# Designing a helical minibinder against a BON domain-containing protein

The target is a BON domain-containing protein from a Planctomycetaceae bacterium, and the binder is a 94-residue miniprotein. Every structure and binding outcome here comes from computer prediction, not from experiment.

Target sequence: MDAPQILTPQAPAPQILTEAVMLAARQDDAEQLQRKISNQTSGRIRDLRVEKIDEYLVISGRTSTYYVKQLASQIAMEELTNCELQNTIEVM

Starting binder: SAEARRARRRRKLARMLRLLSRLANRAMKWLKENDPEKLAELEKMVEEFLEIVIKIDLSSDEEWEEFRKQFHKVLRFVFGVLDQEVAVRRRERQ

This is the structural model for those sequences.
């Protein structure tokens, strides 16, 4: 394979780049919160899912104690912005 | 553009429907064993909601906001059922 030239990839148009950044930022917020909850609950929530959909921040999963379910809510409440928190974690 | 708006709203609609389906199915399973009258209410709400979804013009801001209002109505009912489920299960474990 010839590697005669390193062509700088053309940067995406500003509008396209802005949309990609905004989409990534929204996805990152929920993923970051999901990781924070998982870490601070020591992985005790199985099938943990954090979703921001419309005006809701929805936490789902399964755990064995109400303490861990409540802790997940407290962690999410620290980062809540203009969302209604709904903790649907099952305790079994 | 209208086409771009329809595409964005279609993706949002899909996510909203997946969430509602998952949580409503859980609520209906619990209601079947614990409150059949409330199950019938939820089934009627979901049926009426789906009729709105079938007819929606995703490019219309007015119809989109009406859909969002109906989505919130059904989802809040479902959240209430799930809260009831948790409270009942908590008492059963004590």
């Amino acid at each position: 394979m010839d590697a005669p030239q390193i062509l700088t990839p053309q940067a995406p148009a500003p509008q396209i780049l802005t949309e990609a950044v905004m989409l990534a930022a929204r996805q990152d917020d929920a993923e970051q919160l999901q990781r924070k909850i998982s870490n601070q609950t020591s992985g005790r929530i199985r099938d943990l899912r954090v979703e921001k959909i419309d005006e809701y921040l929805v936490i789902s999963g399964r755990t064995s104690t109400y303490y861990v379910k409540q802790l997940a809510s407290q962690i999410a409440m620290e980062e809540l912005t203009n969302c209604e928190l709904q903790n649907t974690i099952e305790v079994m | 553009s209208a086409e771009a708006r329809r595409a964005r709203r279609r993706r949002k609609l899909a996510r909203m429907l997946r969430l509602l389906s998952r949580l409503a199915n859980r609520a209906m399973k619990w209601l079947k064993e614990n409150d059949p009258e409330k199950l019938a209410e939820l089934e009627k709400m979901v049926e009426e909601f789906l009729e709105i979804v079938i007819k929606i013009d995703l490019s219309s801001d007015e119809e989109w906001e009406e859909f969002r209002k109906q989505f919130h109505k059904v989802l809040r009912f479902v959240f209430g059922v799930l809260d009831q489920e948790v409270a009942v299960r908590r008492r059963e474990r004590q």

The starting design lays its first and third helices across the target's strands. From helix 1, Met16 and Leu19 rest on the target's Ile53, and Arg22 pairs with the target's Glu51. From helix 3, His72, Leu75 and Phe79 gather around the target's Tyr56, while Arg68 meets an acidic target loop at Asp54 and Glu55. The binder's far end reaches the target's helical Tyr66. Each round mutates the running best, initially this design, and is judged against it.

Round 1. Helix 3 receives lysine in place of Arg68 and leucine in place of Arg90. Arg68 forms salt bridges with the target's Asp54 and Glu55, and Arg90 lies against the target's Tyr66, hydrogen bonding to it through the backbone. Predicted binding moves downward, and the pair is dropped. Leu90 still covers Tyr66, without the hydrogen bond, while Lys68 only grazes Asp54. The lost salt bridges are a plausible cause.

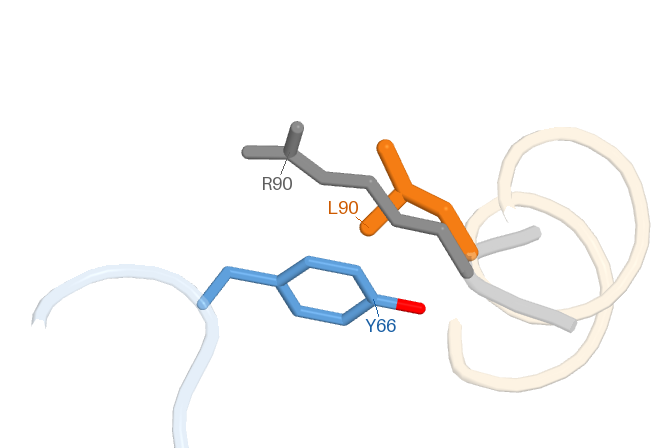
Leucine in place of Arg90 beside Tyr66, with the old side chain gray, the new one orange and the target blue. In every panel, a dashed line is a polar contact in that particular model; a bond that most other predictions lack is treated as absent in the text.

Round 2. The mutations are alanine in place of Met16, glutamine in place of Arg26 and lysine in place of Arg68. Met16 touches the target's Ile53 and Asp54, Arg26 contacts its Glu90 and Thr88 backbone, and Arg68 bridges to its acidic loop. In the prediction, this form performs far worse than the running best. No reliable pose emerges, so the contacts cannot show which mutation is responsible.

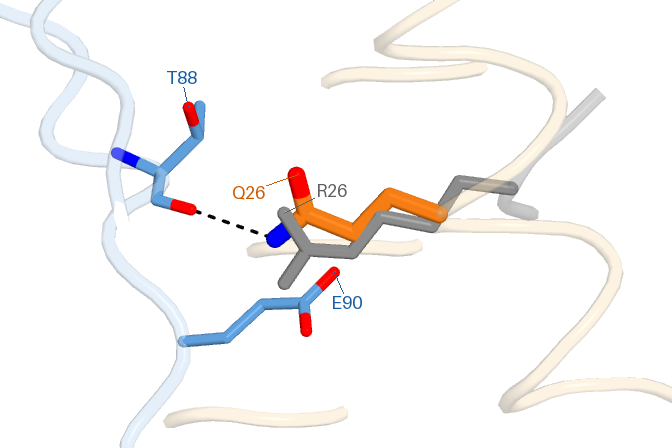
Glutamine in place of Arg26, with the target's Thr88 and Glu90.

Round 3. This variant has glycine in place of Leu19, valine in place of Leu23 and tyrosine in place of Leu82. Leu19 covers the target's Ile53 and Val58, while Leu23 brushes its Thr88 and Leu82 rests on it. The combination is predicted to yield a much looser binder, and its placement is uncertain. Glycine removes a hydrophobic side chain and tends to destabilize helices, and tyrosine may crowd Thr88.

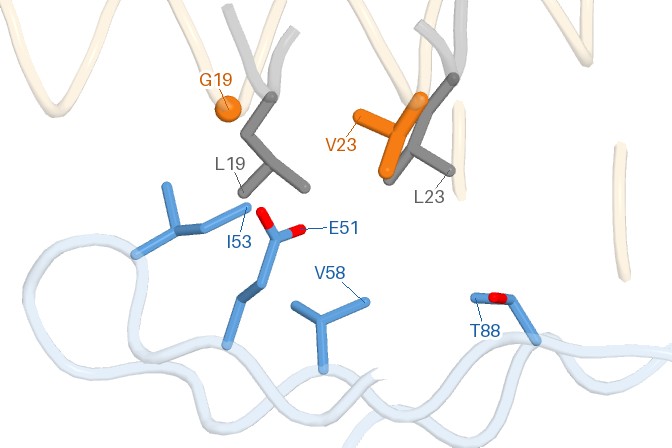
Glycine in place of Leu19 and valine in place of Leu23, with the target's Glu51, Ile53, Val58 and Thr88.

Round 4. Lysine in place of Arg68, the partner of the target's Asp54 and Glu55, is now tested alone. The variant is predicted to bind far less avidly than the running best. Both salt bridges vanish, and the binder's distant Arg93 leaves the target's Tyr66. Charge alone seems insufficient: arginine reaches farther and offers several hydrogen bonds through its guanidinium group. The contacts do not explain why the loss is smaller in round 1.

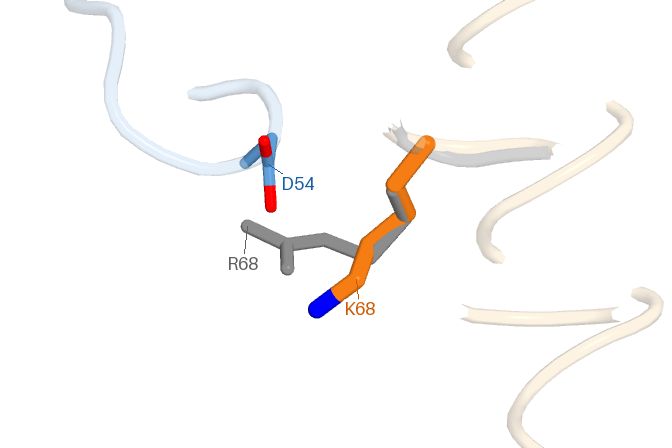
Lysine in place of Arg68 near the target's Asp54, with the old binder laid onto the new pose.

Round 5. The binder takes tryptophan in place of Arg15, lysine in place of Leu19 and valine in place of Leu75. The old residues respectively hydrogen bond to the target's Lys52 backbone, cover its Ile53 and Val58, and lean on its Tyr56. Incorporating all three is expected to reduce affinity sharply, and no dependable pose remains. Placing a charge against two hydrophobic side chains is one likely penalty.

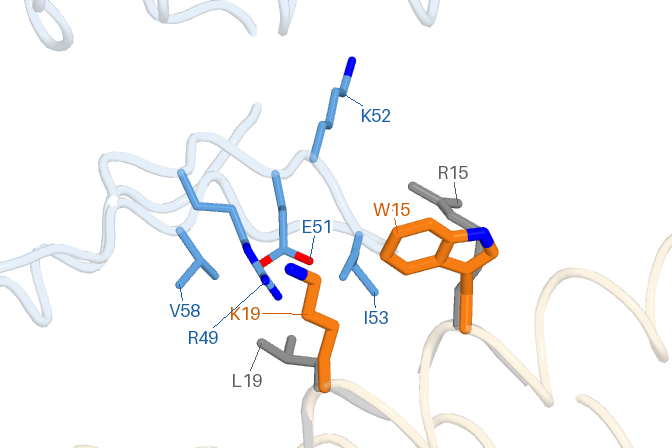
Lysine in place of Leu19 and tryptophan in place of Arg15, laid onto the earlier pose near the target's Glu51, Lys52, Ile53 and Val58.

Round 6. This round brings tyrosine in place of Lys12, glutamine in place of Arg26 and aspartate in place of Val86. Lys12 has no steady partner, Arg26 contacts the target's Thr88 and Glu90, and Val86 skims its Tyr66 and Lys69. The mutations probably leave the binder holding the target more tightly, by prediction, and this becomes the running best. Tyr12 lies against Asp54 of the target, hydrogen bonding to its side chain and backbone. Gln26 hydrogen bonds to Glu90, and Asp86 forms a salt bridge with Lys69. The binder's Leu23 and Phe71 also settle onto the target's Thr88 and Ile53, respectively. Better polar matching at both ends of the site may explain the gain, though the credit cannot be divided.

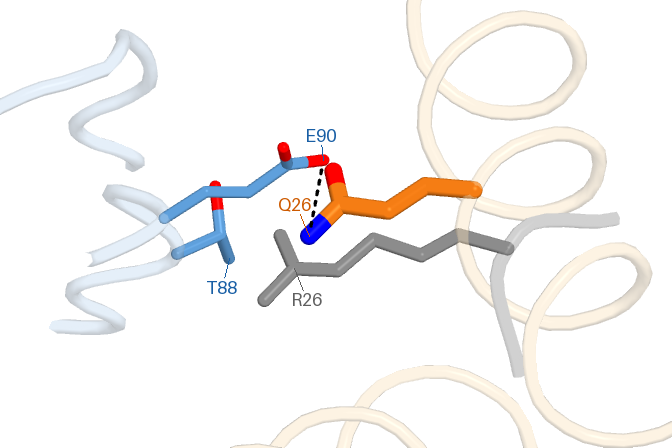
Glutamine in place of Arg26, beside the target's Thr88 and Glu90.

Round 7. Helix 1 receives arginine in place of Tyr12, methionine in place of Leu19 and glutamate in place of Arg22. Tyr12 holds the target's Asp54, and Leu19 covers its Ile53 and Val58. Arg22 bonds to the target's Glu51 and Ser60 but sits near its like-charged Arg49. Predicted binding moves steeply downward. Arg12 pairs with Asp54, Glu22 pairs with Arg49, and Met19 keeps the hydrophobic contacts. The new salt bridges apparently fail to repay the lost interactions, which include the hydrogen bond from the binder's Arg15 to the target's Lys52.

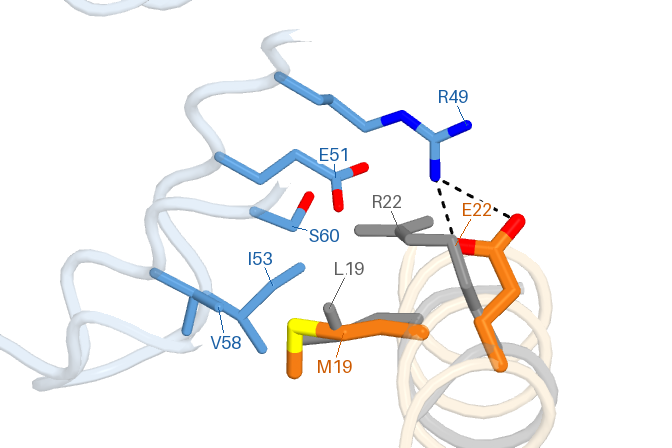
Methionine in place of Leu19 and glutamate in place of Arg22, with the target's Arg49, Glu51, Ile53, Val58 and Ser60.

Round 8. The mutations are glutamine in place of Met16, tryptophan in place of Arg22 and methionine in place of Arg90. The old residues contact, in order, the target's Ile53, its Glu51 and Ser60, and its Tyr66. This form is predicted to perform far worse than the running best, with no trustworthy pose. Tryptophan may be too bulky here, or glutamine too polar beside Ile53.

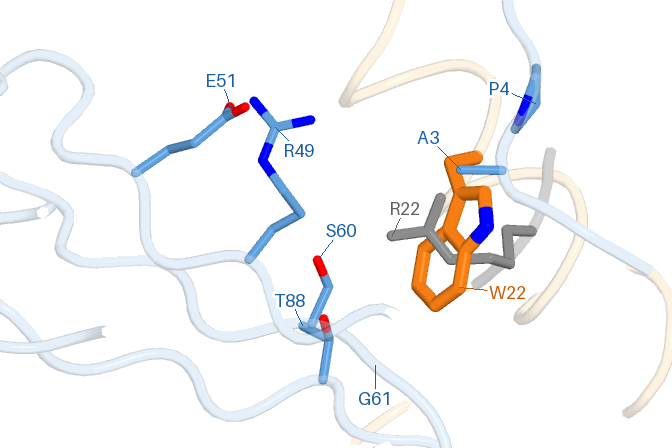
Tryptophan in place of Arg22, among target residues including Arg49, Glu51, Ser60 and Thr88.

Round 9. Helix 1 takes glutamine in place of Arg11, which has no steady partner, and phenylalanine in place of Tyr12, which hydrogen bonds to the target's Asp54. The pair yields a looser binder in the prediction. Gln11 also makes no steady contact, while Phe12 rests on the target's Ile53 and Asp54 without hydrogen bonds. The missing hydroxyl is the likeliest explanation.

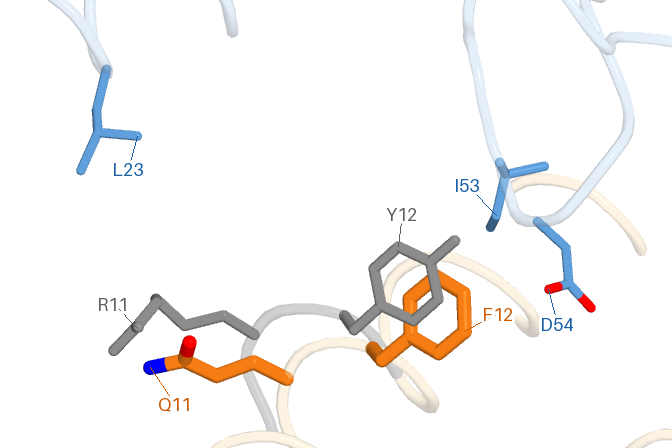
Phenylalanine in place of Tyr12 and glutamine in place of Arg11, with the target's Leu23, Ile53 and Asp54.

Round 10. The sole mutation is arginine in place of Lys29, a helix 1 residue without a lasting target contact. The variant is predicted to bind more avidly than the running best and replaces it. Arg29 forms a salt bridge with the target's Glu90. As at position 68, arginine seems to reach a carboxylate that lysine cannot hold.

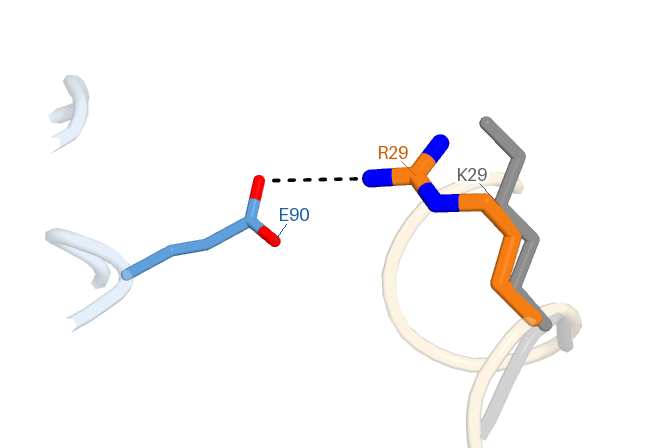
Arginine in place of Lys29 near the target's Glu90, with the old binder laid onto the new pose.

Round 11. Helix 3 receives glutamine in place of Phe71, which rests on the target's Ile53. Incorporating it is expected to reduce affinity greatly. Gln71 hydrogen bonds to the target's Asp54, but Ile53 loses its aromatic cover, and the binder's Tyr12 and His72 each lose a hydrogen bond to Asp54. The ring probably both buries hydrophobic surface and keeps its neighbors aligned.

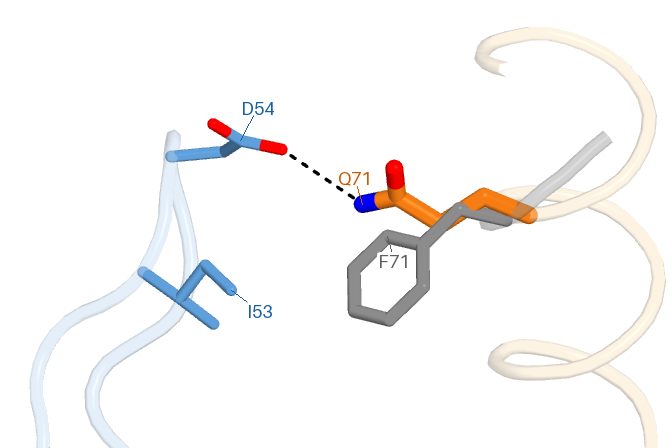
Glutamine in place of Phe71, with the target's Ile53 and Asp54.

Round 12. This variant has alanine in place of Met16, which touches the target's Ile53, and lysine in place of Arg89, which skims its Tyr66 and Val91. The prediction leaves the binder holding the target more tightly, and both mutations are carried forward. Ala16 hardly reaches Ile53, Lys89 remains peripheral, and several neighboring contacts lapse, so the contacts do not explain the gain. With Ala16 and Gln26 both accepted, Lys68 becomes the chief suspect in round 2.

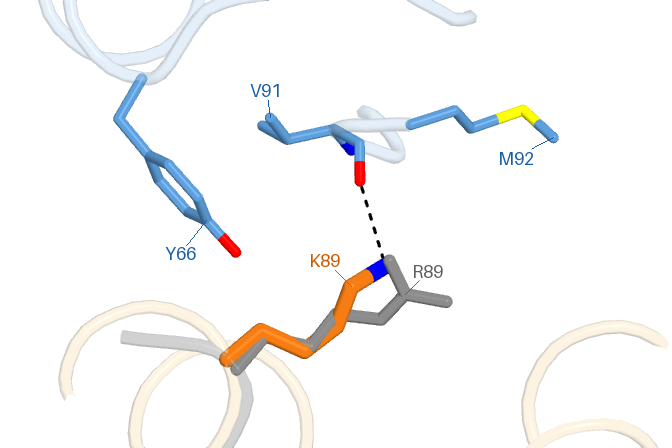
Lysine in place of Arg89, with the target's Tyr66, Val91 and Met92.

Round 13. Helix 1 takes tyrosine in place of Leu19, methionine in place of Arg22 and histidine in place of Gln26. Leu19 now rests on the target's Val58, Arg22 bonds to its Glu51 and Ser60, and Gln26 contacts its Thr88 backbone and Glu90. Predicted binding moves far downward, and the pose becomes uncertain. Tyrosine may overfill the space at Val58 just as polar anchors nearby are disturbed.

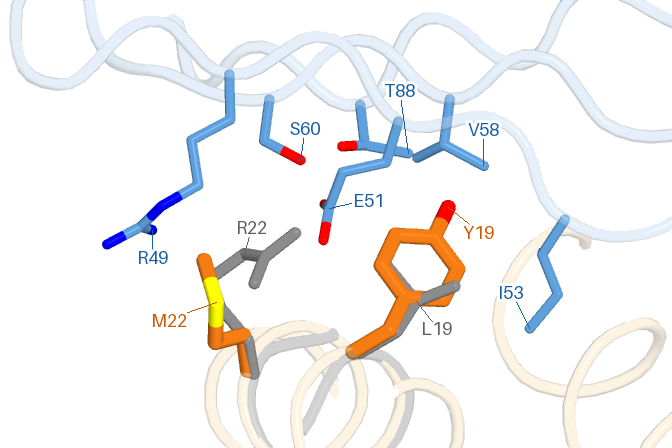
Tyrosine in place of Leu19 and methionine in place of Arg22, laid onto the earlier pose near the target's Arg49, Glu51, Val58 and Ser60.

Round 14. The mutations are glutamine in place of Arg15, which hydrogen bonds to the target's Lys52 backbone, and alanine in place of Phe79, which spans its Tyr56, Val58 and Gln86. This form performs far worse than the running best in the prediction. The binder adopts a different pose, with Gln15 bonding to the target's backbone at Cys83 and Leu85, and Ala79 against its Tyr66 and Tyr67. Removing a central ring together with a backbone anchor probably unseats it.

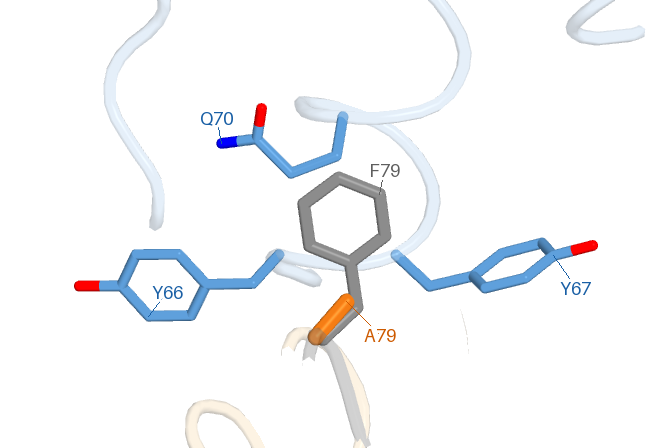
Alanine in place of Phe79 near the target's Tyr66, Tyr67 and Gln70, with the old binder laid onto the new pose.

Round 15. The binder receives phenylalanine in place of Arg22, which contacts the target's Arg49, Glu51 and Ser60, and leucine in place of Arg90, which lies on its Tyr66. The pair yields a binder predicted to be about equivalent to the running best, and is not kept. Phe22 rests on Ser60, Leu90 retains Tyr66, and the binder's Arg15 takes over the salt bridge to Glu51. That substitution of partners may explain why Arg22 is dispensable here.

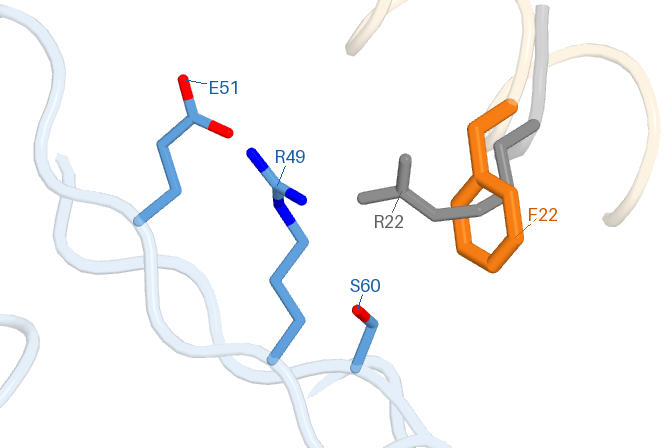
Phenylalanine in place of Arg22, with the target's Arg49, Glu51 and Ser60.

Round 16. Helix 3 takes glutamine in place of Asp83, which has no steady target contact. The variant is predicted to bind about as well as the running best, which stays unchanged. Gln83 hydrogen bonds to the target's Gln86, but such a bond may gain little over the bonds to water it replaces.

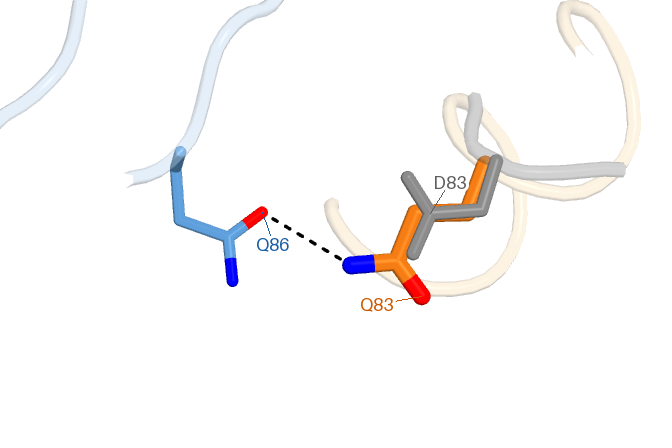
Glutamine in place of Asp83, beside the target's Gln86.

Round 17. The mutations are alanine in place of Leu23, lysine in place of Arg29 and phenylalanine in place of Arg76. Leu23 rests on the target's Thr88 and Arg29 pairs with its Glu90, while Arg76 both leans on and hydrogen bonds to its Tyr56 and pairs with its Glu84. Incorporating them is expected to reduce affinity severely, and no reliable pose is found. Lys29 reverses the gain of round 10, and the other two probably remove further support.

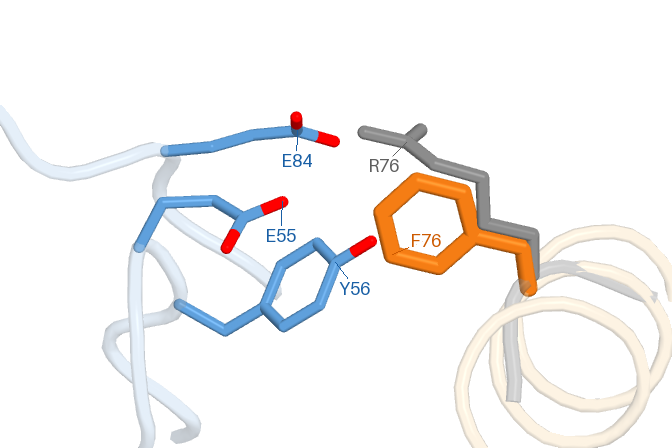
Phenylalanine in place of Arg76, laid onto the earlier pose with the target's Glu55, Tyr56 and Glu84.

The best design overall is that of round 12, carrying Tyr12, Ala16, Gln26, Arg29, Asp86 and Lys89. It is predicted to bind far better than the starting design, with a confidently modelled interface.

Final binder: SAEARRARRRRYLARALRLLSRLANQAMRWLKENDPEKLAELEKMVEEFLEIVIKIDLSSDEEWEEFRKQFHKVLRFVFGVLDQEDAVKRRERQ

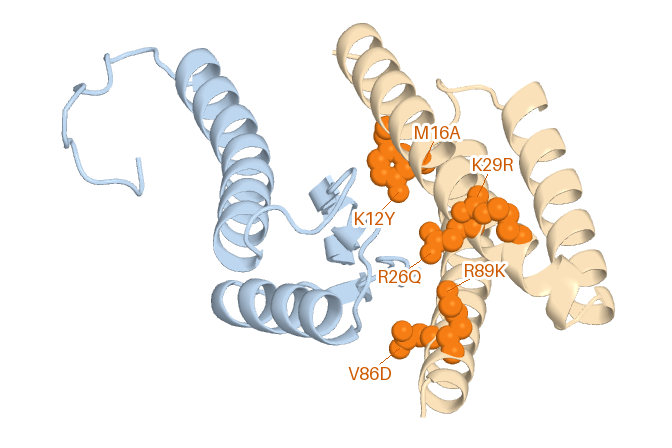
The final complex, with the target pale blue, the binder pale orange and side chains that differ from the start as orange spheres.

The predictions favor a hydrophobic center on the target's strands. The binder's Phe71 covers the target's Ile53, Leu19 covers Val58, Leu75 and Phe79 meet Tyr56, and Leu23 and Leu82 meet Thr88. The evidence is most direct for Phe71, since the others change only in combinations.

Around that center, the predictions favor closely matched polar groups. The target's Asp54 takes the binder's Tyr12, Arg68 and His72, and its Glu90 takes Gln26 and Arg29. Binder residues Arg15, Arg76 and Asp86 meet the target's Lys52 backbone, Glu84 and Lys69, respectively. Binder positions 22, 83 and 90 allow some latitude, and position 16 can be small. The changes to avoid are lysine at 68 or 29, loss of the hydroxyl at 12, and probably any shrinking or added polarity in the hydrophobic center, even when it brings a new hydrogen bond.